# Fitting an antibody to a PTS EIIB domain

The surface covered by this antibody Fv combines a helix bearing valine and arginine, a hydrophobic stretch of methionine and leucines, and neighbouring loops of small or polar residues. It belongs to a PTS EIIB type-2 domain-containing protein from Actinomycetes.

Target: MKHVAVVCGAGVATSSVIRKRIEAHYDVRKIDVNVTQATVMDLLSPQFSADAIVTTVTIPTSIGIPQLSGMPLLLGTDSRVTFEALDQLLGFTSRREDPQA

Starting design: VH: QVQLQQSGPRLVRPSQTLSLTCAISGDSISSRYRVDSWIRQSPSRGLEWLGRTTISSKWTNDYAVSVKSRITVNPDTSRNQFTLQLNSVTPEDTALYYCARKSVGDSDDPTEYWGQGTLVTVSS VL: QSALTQPASVSGSPGQSITISCTGTSSDVGGDALITWYQQHPDKAPKVLLYYDDIRASGVSSRFSGSKSGNTASLTISGLQAEDQADYHCSSILDSGTEVFGGGTKLTVL

Predicted complex (target, then binder):
């Protein structure tokens, strides 16, 4: 099961909105994805792992987990583009995991 | 503080193009994760979303199906404004037109600003 | 035509609570849709009350609250005041990236 971590700077409500939208997107498609809300401090733990991060704040690429912006999901813009990018990070749209980085 | 100031004609003849302008002060048209929209209001149809322009990695536009063959919304970065063009108008396009800006990201609180409205009459 | 159904009018007395409904389908109110509520006084532009179904905009009184169940979103105004007399609109952003509005509700405070 793939794991997506949602990270927001201040508002627990905004990370809840992003989480709910991601969960609904995959539930409709019958794809099991574990979506959790995380803080920036959680990302600093060596125990932390996820297959992708969806974030509203700047996170160092040195974390080593693929990232994309959650801002379009909050604005209700570019939702299809955002979910297509998330699918690519998780390997759902490619027959061989992902044709290009 | 962000303010939206509308301008444009109040009378347009049928078959002509309706052009409206929304000038932004207190923020840049090019600020990312802003949604700039046109909405109109009439007694018979209430509030009707017409379309938007948005910048994230690039400019993108979305338009209401009912007008998408006739509408263009354009950002104008040099004047810090965005425009509505609606072609081939009929009396059914008579309405109070609003521009609006949605913003998320400056403080994590969503914020929406509306222009003052422009009543446009389409009549011979 | 309006995609979202609201009652044309509601009324209440000062100090009471009222609820305004906004009903649609699983594709525009249910699911992962984003419901926004607006207040509009006469001759003024709409003002956002609530985003994301139930999150109050900055400066909006806690007397305003939102909820969503199934294909119906609801705006509740508690402790009605005369200044609450206005039109109220709901809107939703669809998966296509387009937006739709409800028909609007006129609230009268008696």
């Amino acid at each position: 099961m793939k794991h997506v971590a949602v990270v927001c700077g201040a508002g627990v409500a905004t990370s809840s909105v992003i989480r709910k939208r991601i969960e609904a997107h995959y539930d409709v498609r019958k794809i099991d994805v574990n979506v959790t809300q995380a803080t920036v401090m959680d990302l600093l733990s060596p125990q932390f792992s996820a297959d992708a991060i969806v974030t509203t704040v700047t996170i160092p690429t040195s974390i080593g987990i693929p990232q994309l912006s959650g801002m379009p999901l909050l604005l209700g813009t570019d939702s299809r583009v955002t979910f297509e990018a998330l699918d690519q990070l998780l390997g759902f749209t490619s027959r061989r995991e992902d044709p290009q980085a | 503080q962000v303010q939206l100031q509308q301008s444009g004609p109040r009378l347009v003849r049928p078959s002509q193009t309706l052009s409206l302008t929304c000038a932004i002060s207190g923020d840049s048209i090019s600020s990312r994760y802003r949604v700039d929209s046109w909405i109109r209001q009439s007694p018979s149809r209430g509030l009707e979303w017409l379309g938007r322009t948005t910048i994230s990695s690039k400019w993108t536009n979305d338009y209401a199906v009912s007008v998408k063959s006739r509408i263009t919304v354009n950002p104008d970065t040099s004047r810090n404004q965005f425009t509505l063009q609606l072609n081939s108008v009929t009396p059914e396009d008579t309405a109070l037109y609003y521009c609006a800006r949605k913003s998320v990201g400056d403080s994590d609180d969503p914020t929406e600003y509306w222009g003052q409205g422009t009543l446009v009459t389409v009549s011979s | 035509q309006s995609a979202l159904t609201q009652p044309a009018s509601v009324s209440g007395s000062p100090g009471q609570s009222i609820t305004i409904s906004c009903t649609g389908t699983s594709s525009d109110v249910g699911g992962d849709a984003l419901i926004t509520w607006y207040q509009q006084h006469p001759d003024k532009a709409p003002k956002v009350l609530l985003y994301y179904d139930d999150i109050r905009a900055s400066g909006v009184s806690s007397r305003f609250s939102g909820s969503k169940s199934g294909n119906t979103a609801s705006l509740t105004i508690s402790g009605l005041q005369a200044e609450d007399q206005a039109d109220y609109h709901c809107s939703s952003i669809l998966d296509s990236g387009t937006e739709v509005f409800g028909g609007g509700t006129k609230l009268t405070v008696l």

The structures are computed rather than measured, as is every verdict on whether a change strengthens, weakens or maintains binding. Heavy- and light-chain residues carry the prefixes H: and L:, target residues carry none, and numbering is sequential along each chain. Each step alters the incumbent, the best design so far.

## The hydrophobic stretch and its flanks

Step 1. What happens with H:Y33G, L:G31P and L:S96T?

Prediction: The modelled interface deteriorates sharply, and the starting design stays. H:Y33 lies against M71, P72 and L75, L:G31 has no stable contact, and L:S96 grazes R80. Glycine removes a ring from that hydrophobic patch and proline restricts the backbone, but the variant cannot be placed reliably, so the cause is uncertain.

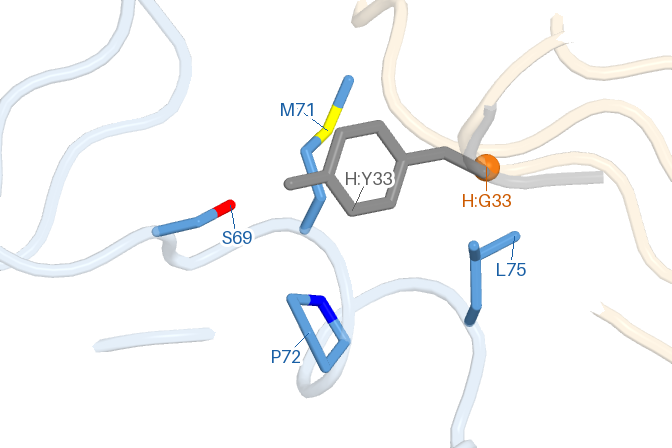
H:Y33G is overlaid on the earlier pose near M71, P72 and L75, with the old side chain gray, the new residue orange and the target blue. These views use one predicted model apiece and draw its polar contacts as dashes; only those that persist from model to model count as bonds in the text.

Step 2. How do H:R52L, H:D108N and L:Y52R fare?

Prediction: This is a far poorer predicted binder and is dropped. In the incumbent, H:R52 rests on T77, H:D108 skims A10, G11 and T14, and L:Y52 meets V17 and L74 while hydrogen-bonding to the L74 backbone. The new contacts are unresolved, though arginine plausibly suits that greasy site badly.

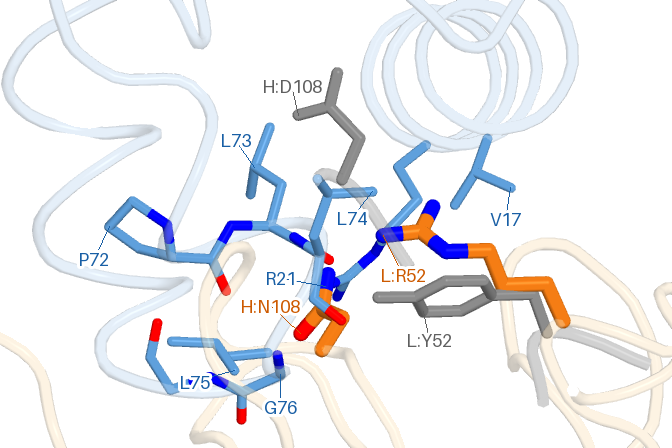
H:D108N and L:Y52R are overlaid on the earlier pose, with V17, R21, L74 and T77 among the residues drawn.

Step 3. What about H:Y33F, L:L34D and L:Y52L?

Prediction: A large deterioration of the modelled interface rules them out, and no dependable pose emerges. Phenylalanine keeps the ring at H:33, but leucine cannot make the side-chain hydrogen bond of L:Y52. L:L34 lightly contacts V17, R21 and L73 through G76, so aspartate may bring a charge into largely nonpolar surroundings.

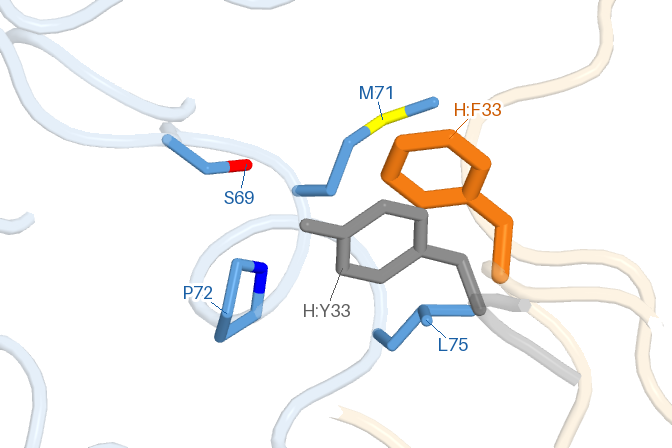
H:Y33F is superimposed on the earlier pose beside M71, P72 and L75.

Step 4. Where do H:V35Q, H:D108T and L:D32E lead?

Prediction: They yield a much poorer predicted binder, which is set aside. H:V35 sits against L75 and T77, H:D108 is peripheral, and L:D32 holds R21 through packing, a salt bridge and a backbone hydrogen bond. Glutamine may fit the valine's site poorly, but the variant's placement is uncertain and no single change can be blamed.

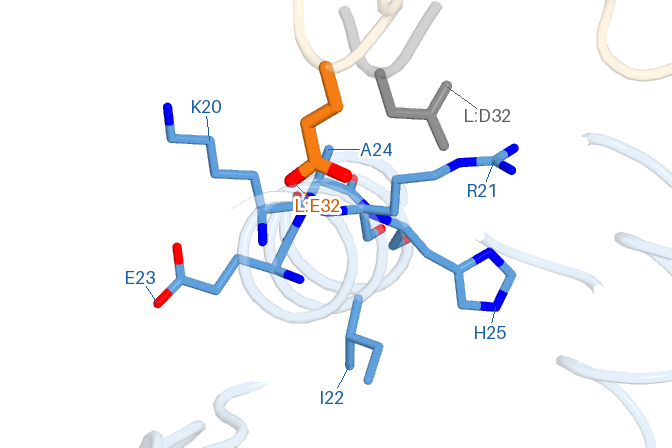
L:D32E is superimposed on the earlier pose beside K20 through H25.

Step 5. What follows from H:Y33G, H:K102F and L:D95S?

Prediction: The modelled interface improves greatly, giving a new incumbent. H:G33 only brushes M71 and L75, and H:V104 loses its packing against L75, but H:F102 now presses on that leucine, where lysine had no stable contact. L:S95 forms a backbone hydrogen bond with S79, whereas aspartate only grazed R21 and R80. The new ring may compensate for the lost tyrosine, which would explain the contrast with step 1, though no change is isolated.

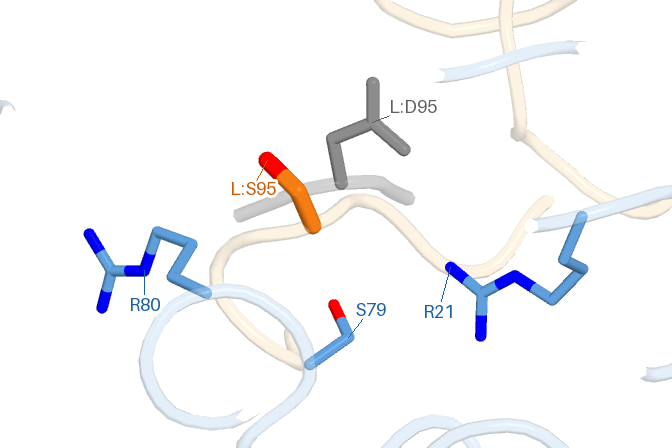
L:D95S is shown with R21, S79 and R80.

## Around L75 and the G11 loop

Step 6. How does the design respond to H:V35W, H:V104L and L:I93T?

Prediction: It becomes a far poorer predicted binder, so the incumbent stands. Beforehand, H:V35 contacts L75, H:V104 skims L74 and L75, and L:I93 covers G76. No trustworthy pose results, but the larger side chains may crowd L75, and threonine offers G76 less nonpolar surface.

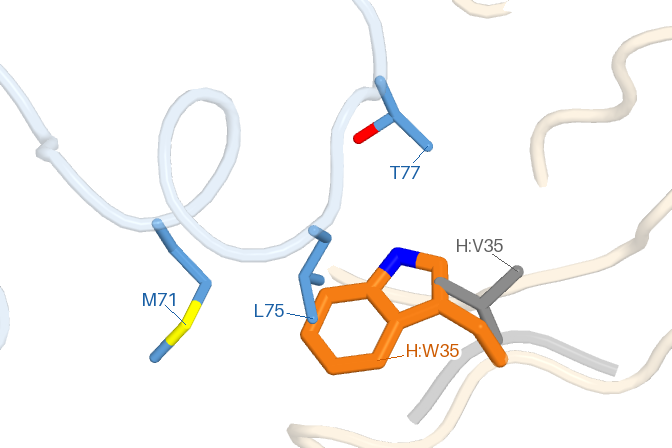
H:V35W is laid onto the earlier pose near M71, L75 and T77.

Step 7. What do H:F102M, H:D108Q and L:G97T do?

Prediction: The modelled interface deteriorates, and all three are discarded. Methionine trades the ring's packing against L75 for a glancing contact with L74, although H:V104 returns to L75. H:D108 by now hydrogen-bonds to the G11 backbone and rests on T14, while glutamine does neither. L:T97 loses the glycine's faint contact with G76, and the L:S95 bond to S79 also disappears. Any of these losses could contribute.

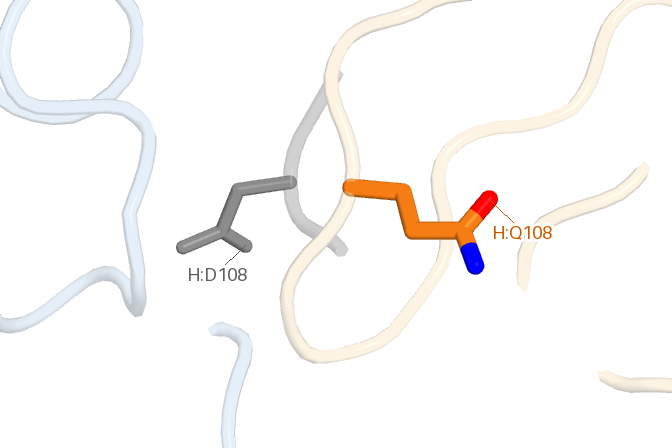
H:D108Q is shown with the old binder laid onto the new pose and no target residue close enough to draw.

Step 8. What is the effect of H:S56D alone?

Prediction: The modelled interface is about as good as before, and the change is not kept. Serine has no stable contact here, whereas aspartate hydrogen-bonds to S69 and leans on M71. Meanwhile H:D108 loses its packing against T14, perhaps offsetting the gain.

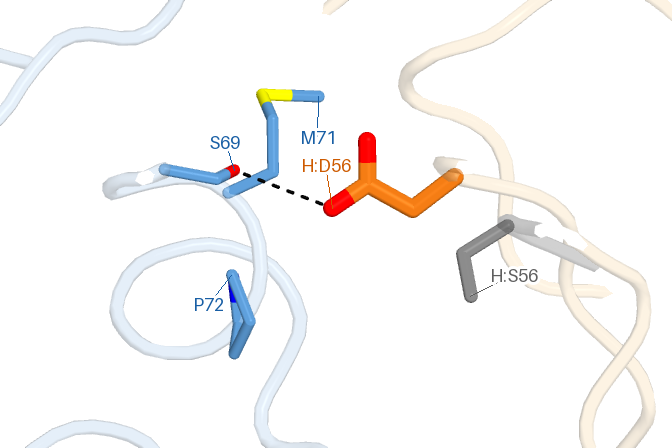
H:S56D appears with S69, M71 and P72.

Step 9. How do H:R52N, H:D108I and L:Y52Q turn out?

Prediction: A much poorer predicted binder results and is rejected. The old residues engage T77, the G11 loop and the V17/L74 pair respectively, and their replacements cannot be located with confidence. Isoleucine lacks a hydrogen-bonding side chain and glutamine lacks a ring, so several contacts may fail together.

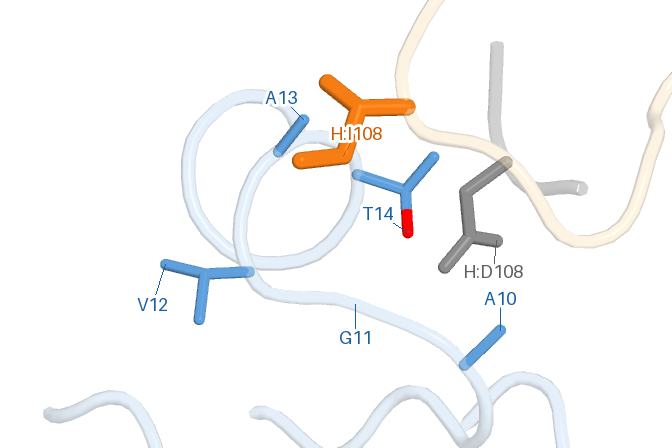
H:D108I is laid onto the earlier pose beside A10 through T14.

## From R80 across the central face

Step 10. What does L:S96T do by itself?

Prediction: Modelled binding is essentially unchanged, and serine stays. Threonine's extra methyl group turns a light touch on R80 into packing, without evident benefit. This suggests it was not the problem in step 1, although the background differs.

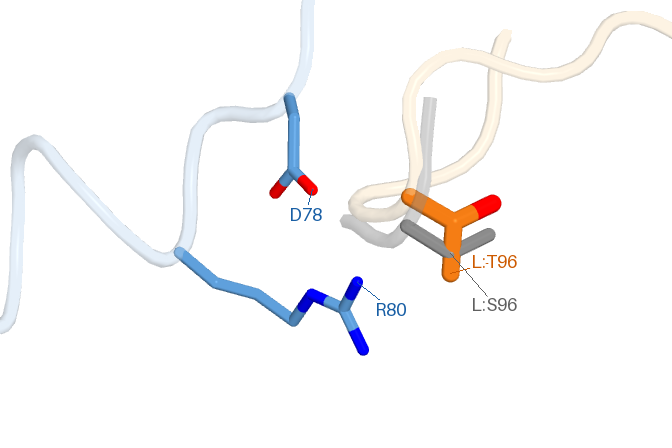
L:S96T appears with D78 and R80.

Step 11. And L:L34I?

Prediction: This is a better predicted binder and becomes the incumbent. Both leucine and isoleucine lie against R21, so the contacts do not explain the gain. Branching nearer the backbone may simply fit better.

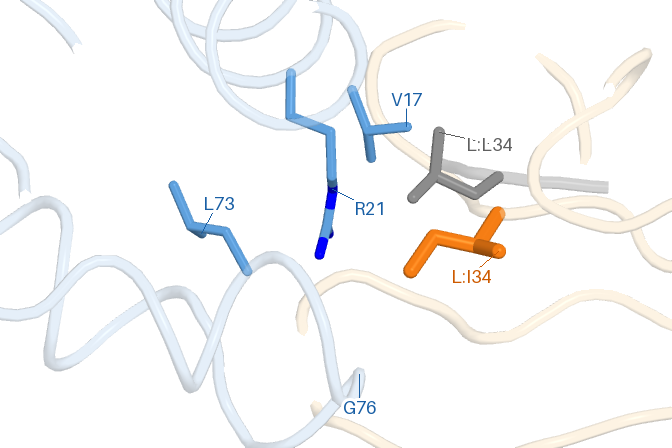
L:L34I is shown among V17, R21, L73 and G76.

Step 12. What comes of H:V35A?

Prediction: The modelled interface deteriorates, so valine is retained. Alanine scarcely reaches L75, which valine contacts firmly. H:D108 also loses a hydrogen bond to the G9 backbone, and new packing of H:T54 against T77 and H:D108 against G11 does not compensate. With steps 4 and 6, this suggests H:35 needs a medium-sized nonpolar side chain.

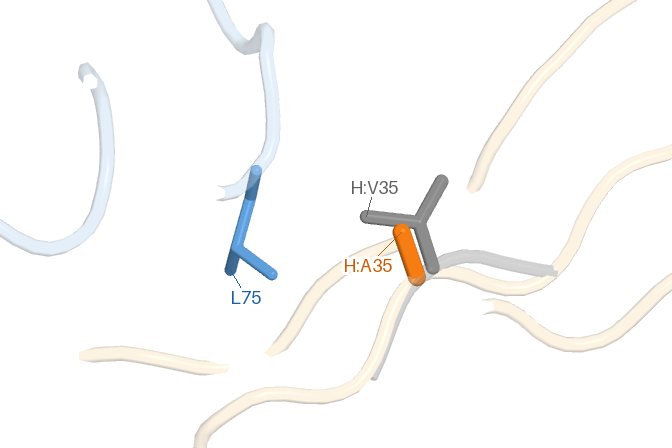
H:V35A is shown beside L75.

Step 13. How does H:G105S compare?

Prediction: Computed binding holds roughly level, and glycine remains. Serine grazes T14, where glycine has no stable contact. H:V104 gains packing against L74 while H:D108 loses hydrogen bonds to T14 and the G9 backbone, possibly an even trade.

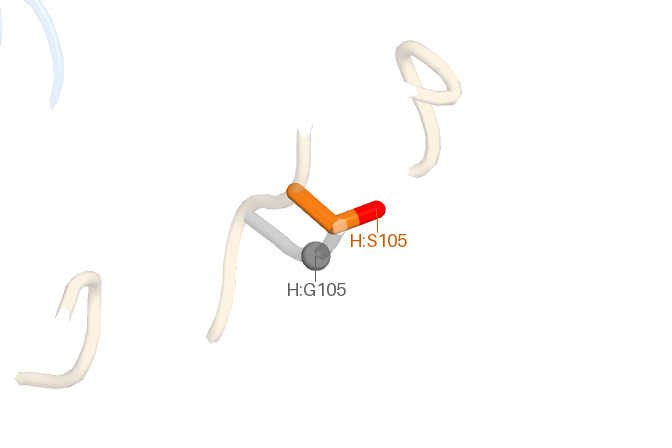
H:G105S is shown with no target residue near enough to draw.

## The R21 helix and its neighbours

Step 14. What happens with H:T54S, L:D32E and L:L94P?

Prediction: The modelled interface improves, and all three are carried forward. L:E32 gives up the salt bridge and packing with R21, but keeps the backbone hydrogen bond and reaches A24 and H25 with its longer side chain. L:P94 brushes R21, where leucine had no stable contact, and H:S54 keeps a faint touch on T77 but not L75. H:R52 regains T77, while L:S95 loses its bonds to S79. Wider coverage of the helix may help, but the credit cannot be divided.

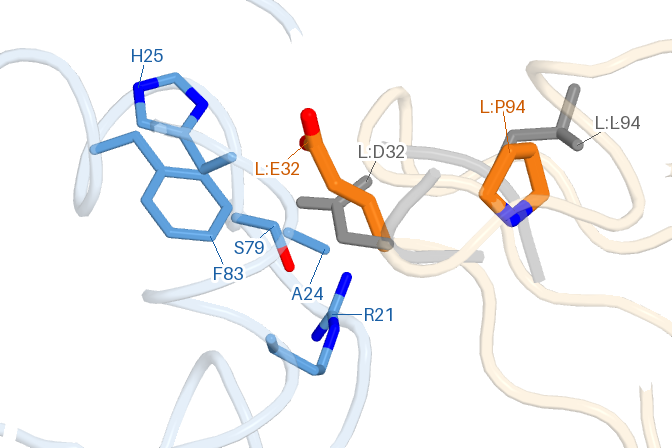
L:D32E and L:L94P appear with R21, A24, H25, S79 and F83.

Step 15. What about L:E32D, L:P94L and L:S95D?

Prediction: These reversions make a poorer predicted binder, and the incumbent holds. L:D32 recovers the R21 salt bridge but leaves A24 and H25, and L:L94 grazes G76 instead of R21. L:D95 keeps the backbone-to-backbone bond with R80 and adds one with S79. Extra polar contacts apparently do not guarantee a gain.

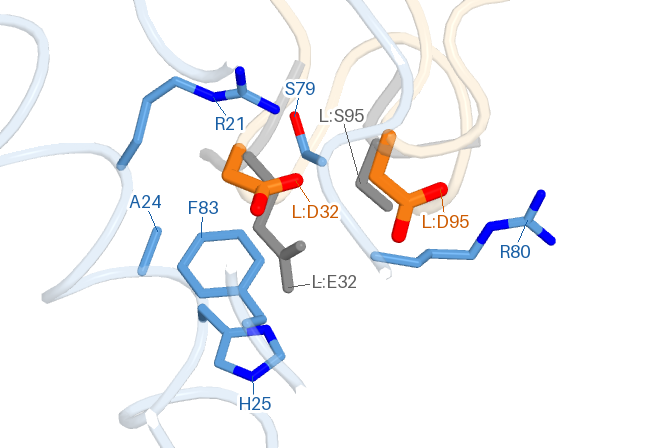
L:E32D and L:S95D appear with R21, A24, H25, S79 and R80.

## The whole interface

The best design comes from step 14. It is a far better predicted binder than the start, with a confidently modelled interface, and carries H:Y33G, H:T54S, H:K102F, L:D32E, L:L34I, L:L94P and L:D95S.

Final design: VH: QVQLQQSGPRLVRPSQTLSLTCAISGDSISSRGRVDSWIRQSPSRGLEWLGRTSISSKWTNDYAVSVKSRITVNPDTSRNQFTLQLNSVTPEDTALYYCARFSVGDSDDPTEYWGQGTLVTVSS VL: QSALTQPASVSGSPGQSITISCTGTSSDVGGEAIITWYQQHPDKAPKVLLYYDDIRASGVSSRFSGSKSGNTASLTISGLQAEDQADYHCSSIPSSGTEVFGGGTKLTVL

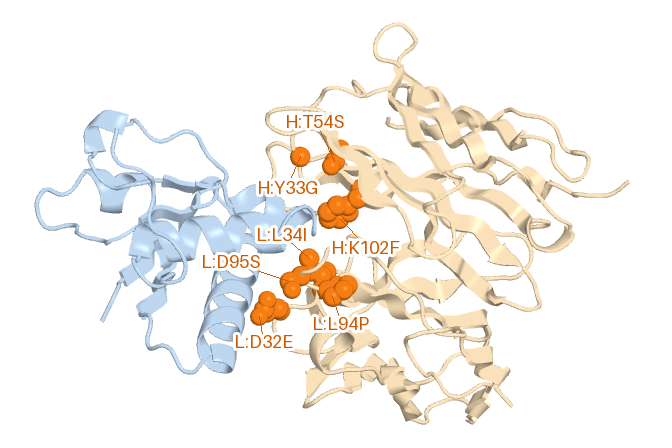
The final complex shows the target in pale blue and the binder in pale orange, with side chains that differ from the start as orange spheres.

The predictions favor nonpolar cover over L74 through G76: valine at H:35 and phenylalanine at H:102 against L75, isoleucine at L:93 over G76, and tyrosine at L:52, which meets V17 and L74 and bonds to the L74 backbone. Along the helix, they favor isoleucine at L:34 against R21 and, with its companion changes, glutamate at L:32 reaching A24 and H25. H:R52 at T77, H:D108 at G11 and T14, and the L:S95 backbone at R80 complete the interface.

Only the preferences at H:35 and L:34 rest on single changes, and the others are inferred from combinations. The predictions disfavor shrinking H:V35 and, less certainly, enlarging it, placing a charge at L:34, or replacing L:Y52, H:F102 or H:D108. Added contacts at H:56, H:105 and L:96 bring no computed benefit.